# Fitting a nanobody to a helix-turn-helix regulator

A surface that mixes nonpolar and charged side chains makes competing demands: a binder must cover the hydrocarbon without stranding a charge away from water. The site considered here, on a Chryseobacterium helix-turn-helix transcriptional regulator (possibly a single domain of it), is of this kind. Leucine, valine and isoleucine lie among basic and acidic residues on short stretches of helix and loop.

Target sequence: MDKVSRNRGRQLTLVRQIRVLSKTELSKKVSGLKSSDLTQFENGFKYIPEEKQKEIMKVLDWPFEFLDKRHSVEFLI

Starting nanobody: QVQLVESGGGLAKPGGSLRLSCVATGTLSKIIIMGWYRQAPGKDRELVAEIFISGATKYADSVKGRFTISRDDAKNAVYLQMSDLKSEDTAVYYCNIEDSVRIGFRTRFPDYWGQGTRVTVSS

Predicted starting complex, target first:
């Protein structure tokens, strides 16, 4: 898994936690998604197709472009 | 307040066709899943078809190739085109939608059900 995919996994964790959703709850709202897929994607171990990433962000009501933003120390504090 | 109004049910002969419609009105944010369920007398309600906000669909095995679900987000509507109807399709069909709403930062997924439309398939 490349650096872009690992960064997107981290960004998804952030958005999902801001929305106060478990991986199990979120996976039920996205076609063909298992909570284990989210665990592995968020931890940087497994790829999720980009169209599915877009569907996830629609469910979370958050712009897809956020997945490509980089973390900063200020943001994480 | 959200209301779902189903229409298009009725009597059909085996091999015939019907088109069910369901229109949602009221305070809705972003409908992420729309679907049709059915309940025959003495049986549990079962999923017939659902369509996700992506357009992806899921069908019960018993209706694959015969039924087609579609959605029109501008009208907050979901449709079920039923073809090659069989006596086993006789049931009350219920529309279901799941909305995605924000309350503060949190996302909630309230769902709503219609009152049902009867489909009878008999020779």
């Amino acid at each position: 898994m490349d650096k872009v995919s690992r960064n997107r996994g981290r960004q998804l964790t952030l958005v999902r936690q801001i929305r106060v959703l478990s991986k199990t709850e979120l996976s039920k709202k996205v076609s063909g998604l298992k909570s284990s897929d989210l665990t592995q994607f968020e931890n940087g171990f497994k790829y999720i197709p980009e169209e599915k990433q877009k569907e996830i962000m629609k469910v979370l009501d958050w712009p897809f472009e956020f997945l490509d933003k980089r973390h900063s120390v200020e943001f994480l504090i | 307040q959200v209301q779902l109004v189903e229409s298009g049910g009725g009597l059909a002969k085996p091999g015939g066709s019907l088109r069910l419609s369901c229109v949602a009105t009221g305070t809705l944010s972003k409908i992420i899943i729309m679907g049709w369920y059915r309940q025959a007398p003495g049986k549990d309600r079962e999923l017939v078809a659902e369509i996700f906000i992506s357009g992806a669909t899921k069908y019960a095995d018993s209706v694959k190739g015969r039924f087609t679900i579609s959605r029109d987000d501008a009208k907050n509507a979901v449709y079920l085109q039923m073809s090659d109807l069989k006596s086993e399709d006789t049931a009350v069909y219920y529309c279901n939608i799941e909305d995605s709403v924000r309350i503060g930062f949190r996302t909630r997924f309230p769902d709503y059900w219609g009152q049902g439309t009867r489909v009878t398939v008999s020779s």

Residues are numbered sequentially along each chain, without an antibody numbering scheme. All structures and binding effects below are plausible estimates from structure prediction, and none has been measured.

The nanobody approaches with its three complementarity-determining regions (CDRs). CDR3 runs past target residues Ile18 to Leu21 and reaches Lys29, Val59 and Asp61. CDR2 meets the target's Lys29 to Ser31 and Glu55, while CDR1 touches its Lys29, Lys58 and Asp61. Each variant carries edits to the nanobody and is compared with the reference, the best design up to that point.

## Contacts across the three loops

The first variant combines I32D, S54G and R106Y, and its predicted affinity is lower. In the reference, the binder's Ile32 rests against target Lys29, its Ser54 hydrogen-bonds to target Glu55, and its Arg106 lies on target Val20. The edits exchange a nonpolar group for a charge, remove a hydroxyl and replace a flexible chain with a ring. The variant cannot be placed reliably on the target, and no single edit can be blamed.

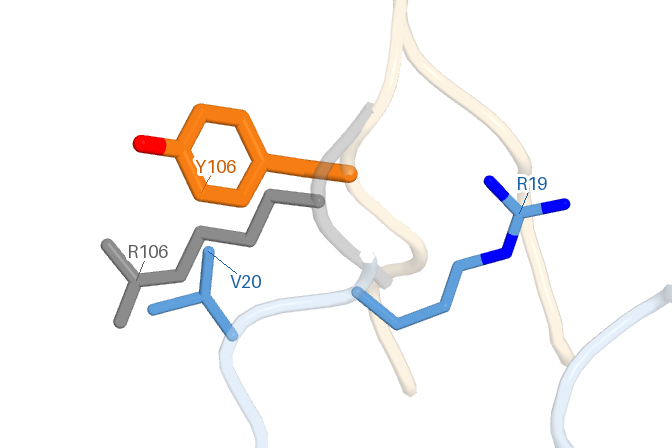
R106Y near target Arg19 and Val20, with the variant laid onto the reference pose; the old side chain is gray, the new one orange and the target's residues blue. These views use one predicted model apiece and draw its polar contacts as dashes; a bond that most other predictions lack is treated as absent in the text.

F109E alone brings a large predicted loss. The binder's Phe109, in CDR3, covers a patch formed by target Leu21, Lys29 and Val59, and with glutamate there the binding mode becomes uncertain. A nearby lysine might seem to invite an acid, but the ring probably uses the lysine's hydrocarbon stem, and a carboxylate is costly to bury beside leucine and valine.

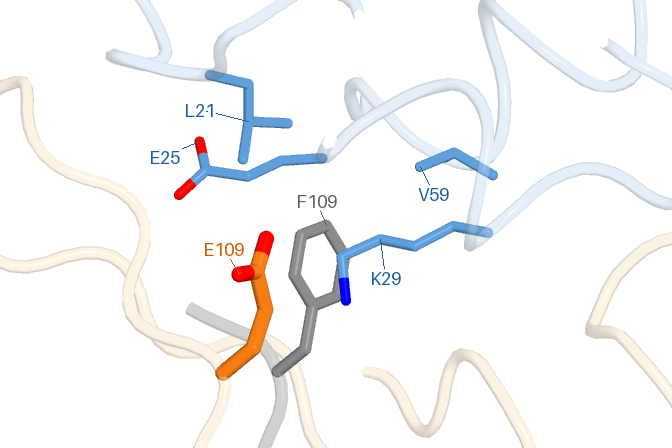
F109E with target Leu21, Glu25, Lys29 and Val59.

With R102I, R106Q and F109Y together, the modelled interaction gets weaker. Isoleucine cannot make the salt bridge that binder Arg102 forms with target Asp61, glutamine shortens the chain lying on target Val20, and tyrosine brings a hydroxyl to the nonpolar patch. Any of these could contribute, and no dependable complex emerges to distinguish them.

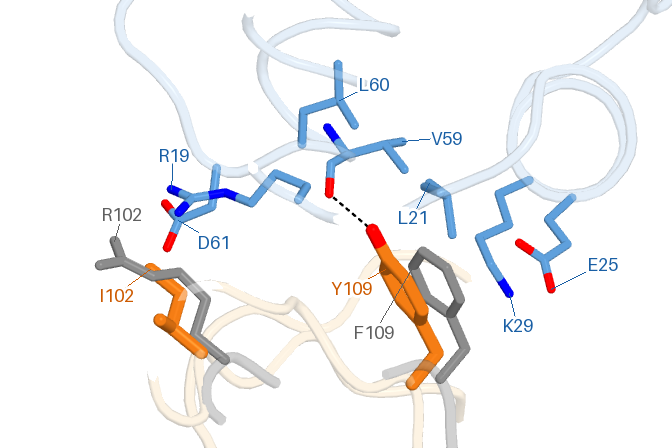
F109Y and R102I among target Arg19, Leu21, Lys29, Val59 and Asp61.

The combination F52Y, E98K and F109H is expected to reduce affinity sharply. The binder's Phe52 spans target Lys29, Val30 and Ser31, and its Glu98 forms a salt bridge with that same lysine. The variant makes both flanking rings more polar and turns the attractive charge into a repulsive one. This plausibly upsets the whole arrangement around Lys29, although the new orientation is too uncertain to inspect.

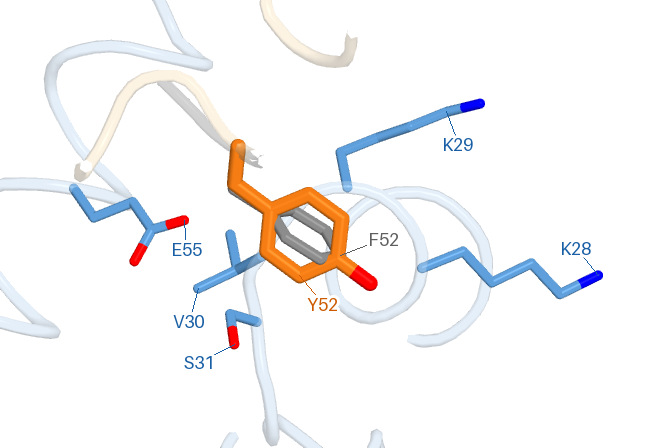
F52Y beside target Lys29, Val30 and Ser31, with the variant superimposed on the reference pose.

F105S leaves predicted affinity about the same. Binder Phe105 touches target Ile18 and makes a backbone hydrogen bond to target Arg19. Serine keeps both and adds a hydrogen bond to the backbone of Ile18, so the ring appears dispensable. The reference is retained.

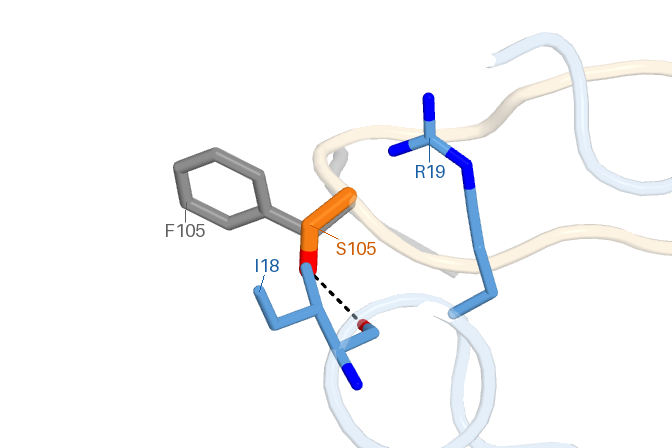
F105S next to target Ile18 and Arg19.

A variant carrying F52Y, R102H and F109M shows a predicted loss, and its placement is unresolved. Histidine is shorter than arginine and mostly uncharged, making it a doubtful partner for target Asp61. Methionine keeps binder position 109 nonpolar but lacks a flat face, while tyrosine adds a hydroxyl to the ring lying over target Lys29 to Ser31. Their separate effects remain unknown.

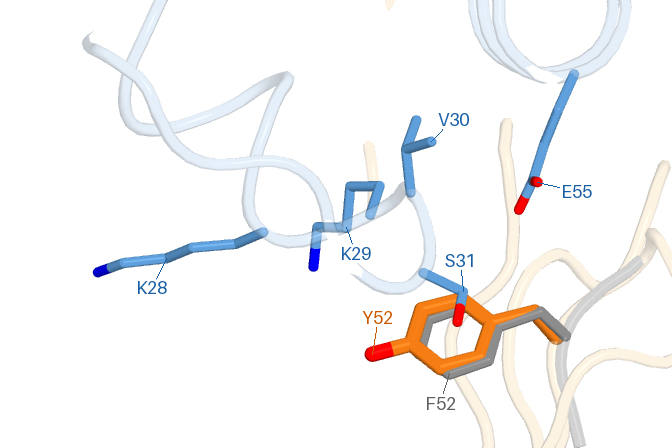
F52Y with target Lys28 to Ser31 and Glu55.

## CDR3 along Arg19, Val59 and Asp61

S100G gives a predicted gain and becomes the reference. Binder Ser100 hydrogen-bonds to the backbone of target Val59, whereas glycine makes no lasting contact, and binder Ile32 also slips away from target Lys29. These lost contacts do not explain the gain, though the loop may settle more easily without the serine.

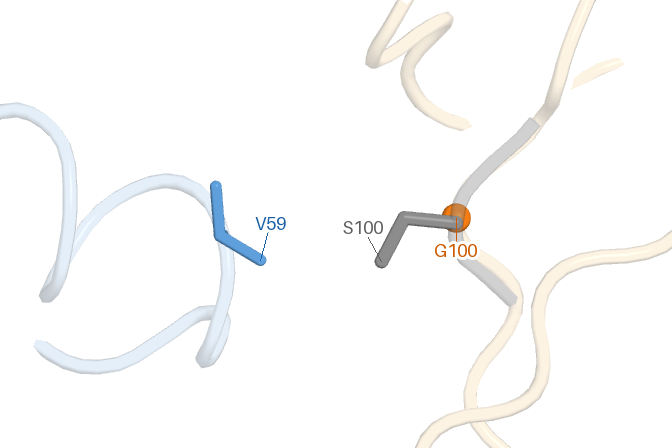
S100G near target Val59.

Adding T107L is expected to enhance affinity, and this edit is also carried forward. Binder Thr107 lies against target Arg19, and their backbones share a hydrogen bond. Leucine preserves this arrangement and reaches target Leu60 as well, suggesting that it fills nonpolar space that threonine leaves open. Nearby, binder Glu98 closes against target Lys29 as binder Ile33 loses touch with it.

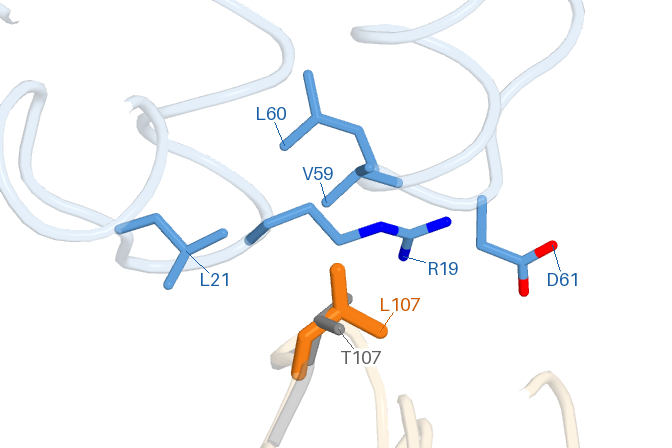
T107L among target Arg19, Leu21, Val59, Leu60 and Asp61.

When F109Y is tried by itself, predicted affinity is lower. Tyrosine keeps the ring's contacts with target Leu21, Lys29 and Val59 and adds a hydrogen bond to the Val59 backbone. Neighbors adjust, with binder Ile33 replacing Glu98 in close packing against Lys29 and binder Leu107 reaching target Asp61. The new bond may not repay the cost of taking a hydroxyl out of water, which would fit the predicted loss with glutamate here.

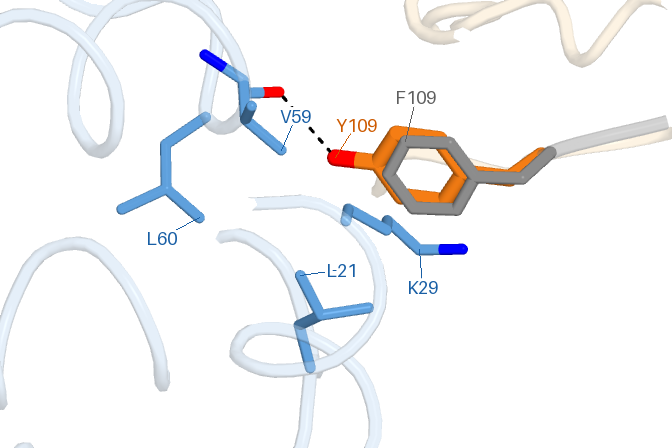
F109Y with target Leu21, Lys29, Val59 and Leu60.

With A56G, G100R and R102N, the modelled interaction gets stronger, and all three enter the reference. Binder Arg102 had paired with target Asp61 while lying close to the like charge of target Arg19. Now Asn102 hydrogen-bonds to Asp61, and Arg100 supplies the salt bridge, along with a hydrogen bond to the backbone of target Lys58. The binder's Lys30 gives up its bonds to Lys58 and Asp61, and its Ile33 returns to target Lys29. Binder position 56 only grazes target Ser31, before and after. Moving the positive charge away from Arg19 is a reasonable explanation, but none of these edits is isolated.

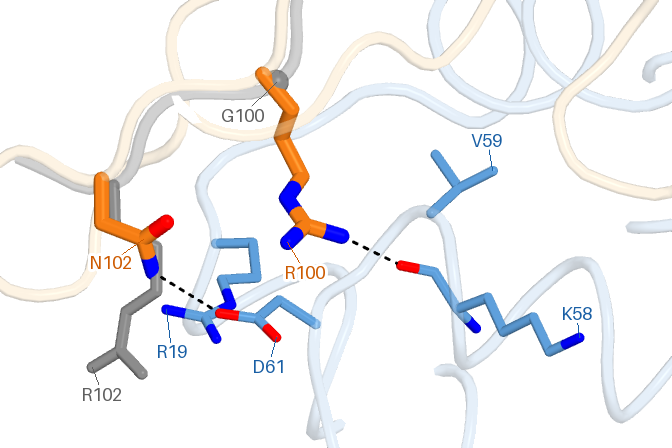
R102N and G100R with target Arg19, Lys58, Val59 and Asp61.

R100Y produces a large predicted loss and leaves no well-defined complex. Tyrosine cannot reproduce the arginine's salt bridge to target Asp61, and its rigid ring may fit poorly beside target Lys58. Glycine served here earlier, but binder Lys30 and Arg102 were then pairing with Asp61. The present design probably depends on Arg100 for that role.

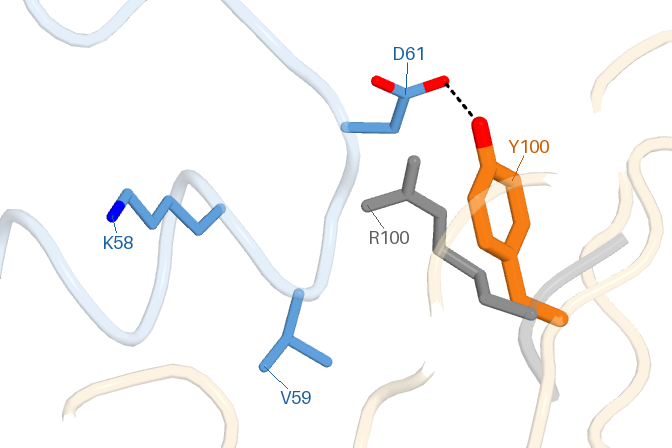
R100Y near target Lys58, Val59 and Asp61.

For I33V, G104I and L107P together, predicted affinity is far lower. The shorter binder Val33 only brushes target Lys29, and Ile104 loses the glycine's faint contact with target Arg19. Pro107 still touches Arg19 but no longer reaches target Leu60. Replacing glycine and introducing proline both restrict the backbone, so a distorted CDR3 may add to the lost packing.

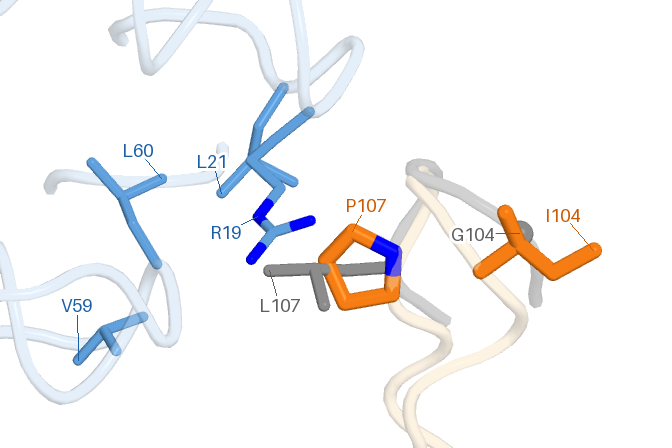
L107P and G104I with target Arg19, Leu21, Val59 and Leu60.

## CDR2 and its neighbors in CDR1 and CDR3

F52L, I53A and R100L together make the modelled interaction much weaker, with no trustworthy placement on the target. The binder loses its ring over target Lys29 to Ser31, most of a side chain that skims target Glu55, Lys58 and Val59, and its salt bridge to target Asp61. Losing that bridge could be enough, judging from R100Y, so little can be concluded about the CDR2 edits.

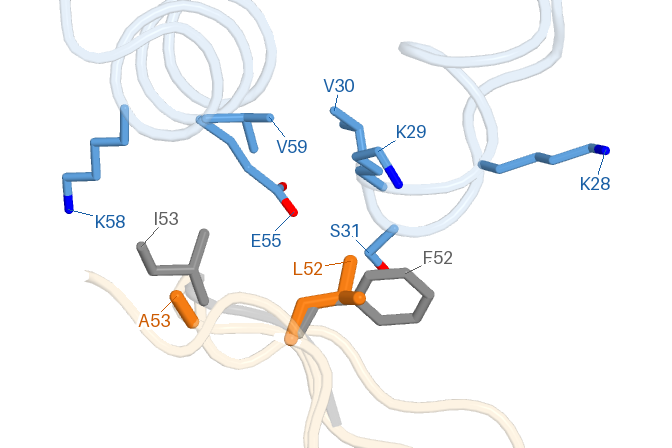
F52L and I53A near target Lys29, Val30, Ser31, Glu55, Lys58 and Val59, with the variant overlaid on the reference pose.

L107F is expected to reduce affinity greatly. The ring keeps leucine's contacts with target Arg19 and Leu60 and extends to Asp61. Other contacts appear too, including a hydrogen bond from binder Arg100 to the backbone of target Val59, but binder Phe109 loses its hold on Val59. The space that accommodates leucine may be too small for a ring, which then disturbs the neighboring packing.

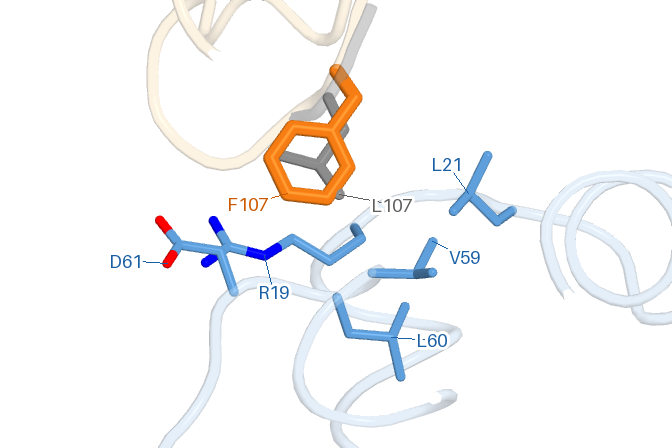
L107F among target Arg19, Leu21, Val59, Leu60 and Asp61.

The single edit I53G gives a predicted loss. Binder Ile53 only skims target Glu55, Lys58 and Val59. Glycine makes no persistent contact, and binder Ile33 also lets go of target Lys29 as Glu98 moves closer. Ile53 may therefore help by supporting the surrounding loops.

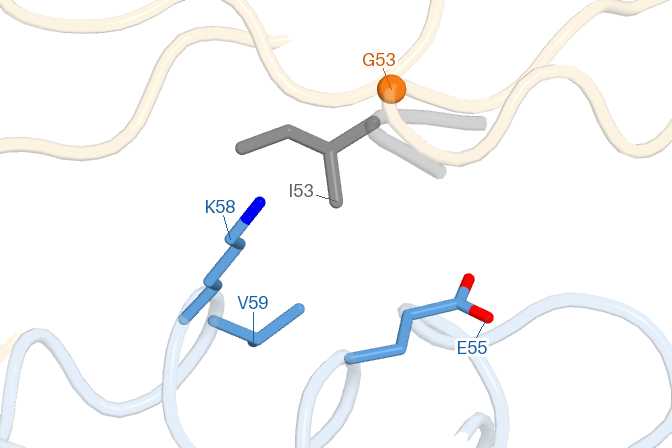
I53G with target Glu55, Lys58 and Val59.

Predicted affinity falls steeply with F52I, R100T and F105Y, and the complex is again poorly defined. Isoleucine removes the flat face over target Lys29 to Ser31, threonine offers no charge to target Asp61, and tyrosine enlarges the ring beside target Ile18. Given the earlier tolerance of serine at binder position 105, the first two edits are the likelier causes.

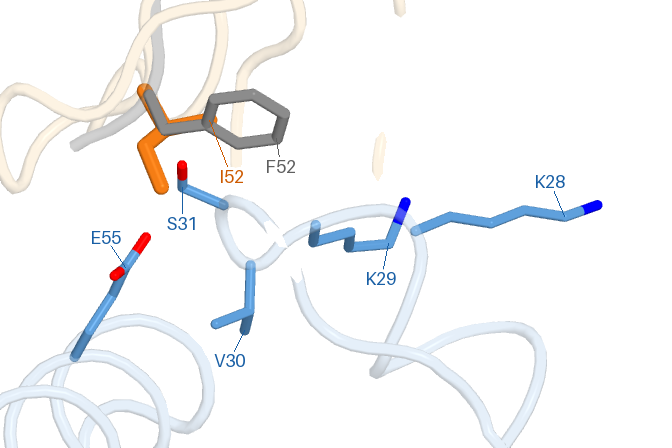
F52I beside target Lys29, Val30 and Ser31, with the variant aligned to the reference pose.

With I33W in CDR1, the modelled interaction gets weaker. Binder Ile33 rests against target Lys29, but tryptophan finds no stable contact despite its size. Binder Ile53 settles against target Lys58, apparently without compensating. The indole is probably the wrong shape for the space beside Lys29.

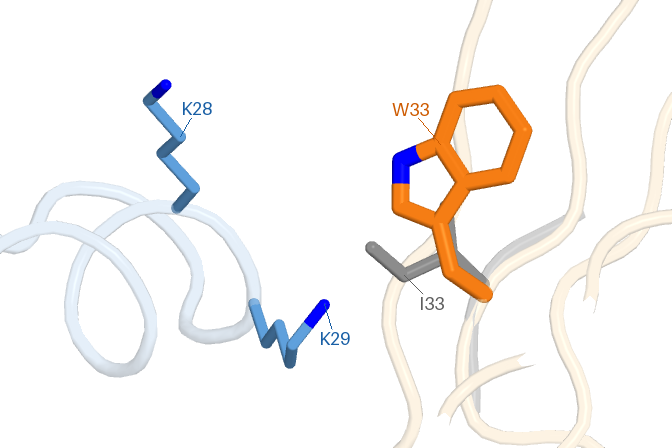
I33W near target Lys28 and Lys29.

F105L has no appreciable effect on predicted affinity, and the reference stands. Like phenylalanine, leucine touches target Ile18 and keeps the backbone hydrogen bond to target Arg19. Together with the serine variant, this suggests that the main chain matters more here than the side chain.

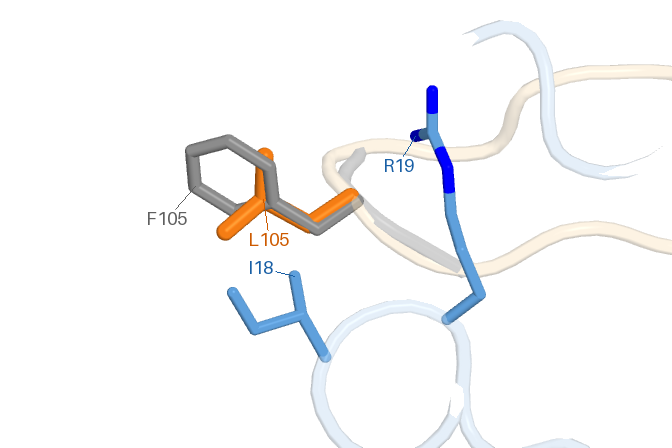
F105L next to target Ile18 and Arg19.

## The assembled interface

The best design differs from the start by A56G, S100R, R102N and T107L. Its predicted affinity is much higher, although confidence in the modelled interface is only moderate.

Final nanobody: QVQLVESGGGLAKPGGSLRLSCVATGTLSKIIIMGWYRQAPGKDRELVAEIFISGGTKYADSVKGRFTISRDDAKNAVYLQMSDLKSEDTAVYYCNIEDRVNIGFRLRFPDYWGQGTRVTVSS

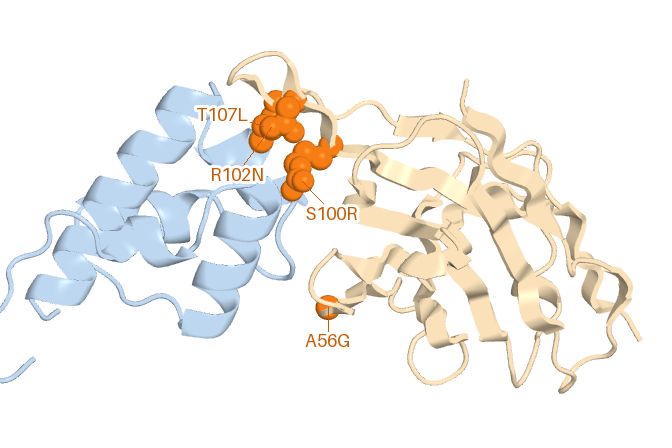
The final complex, with the target pale blue, the binder pale orange and the side chains that differ from the start shown as orange spheres.

## What this target wants from a binder

The predictions favor closely fitted nonpolar side chains in CDR3: phenylalanine at binder position 109 over target Leu21, Lys29 and Val59, and leucine at 107 against target Arg19 and Leu60. Beside them, the preferred arrangement has binder Arg100 pairing with target Asp61 and neutral Asn102 hydrogen-bonding to it, which avoids crowding target Arg19 with positive charge.

Around target Lys29, the best model keeps the binder's Ile32, Ile33 and Phe52 against the lysine and Glu98 at its charged tip, with Ile53 and Ser54 facing target Glu55. Of these, only Ile33 and Ile53 are tested individually, and both are favored over their replacements. Binder position 105 accepts serine, leucine or phenylalanine with its backbone bond intact.

The predictions argue against an acid or hydroxyl at binder position 109, a bulky ring at 107 or 33, glycine at 53, and giving up Arg100 once it is the main partner of target Asp61. On this surface they favor fit and charge placement over simply adding contacts.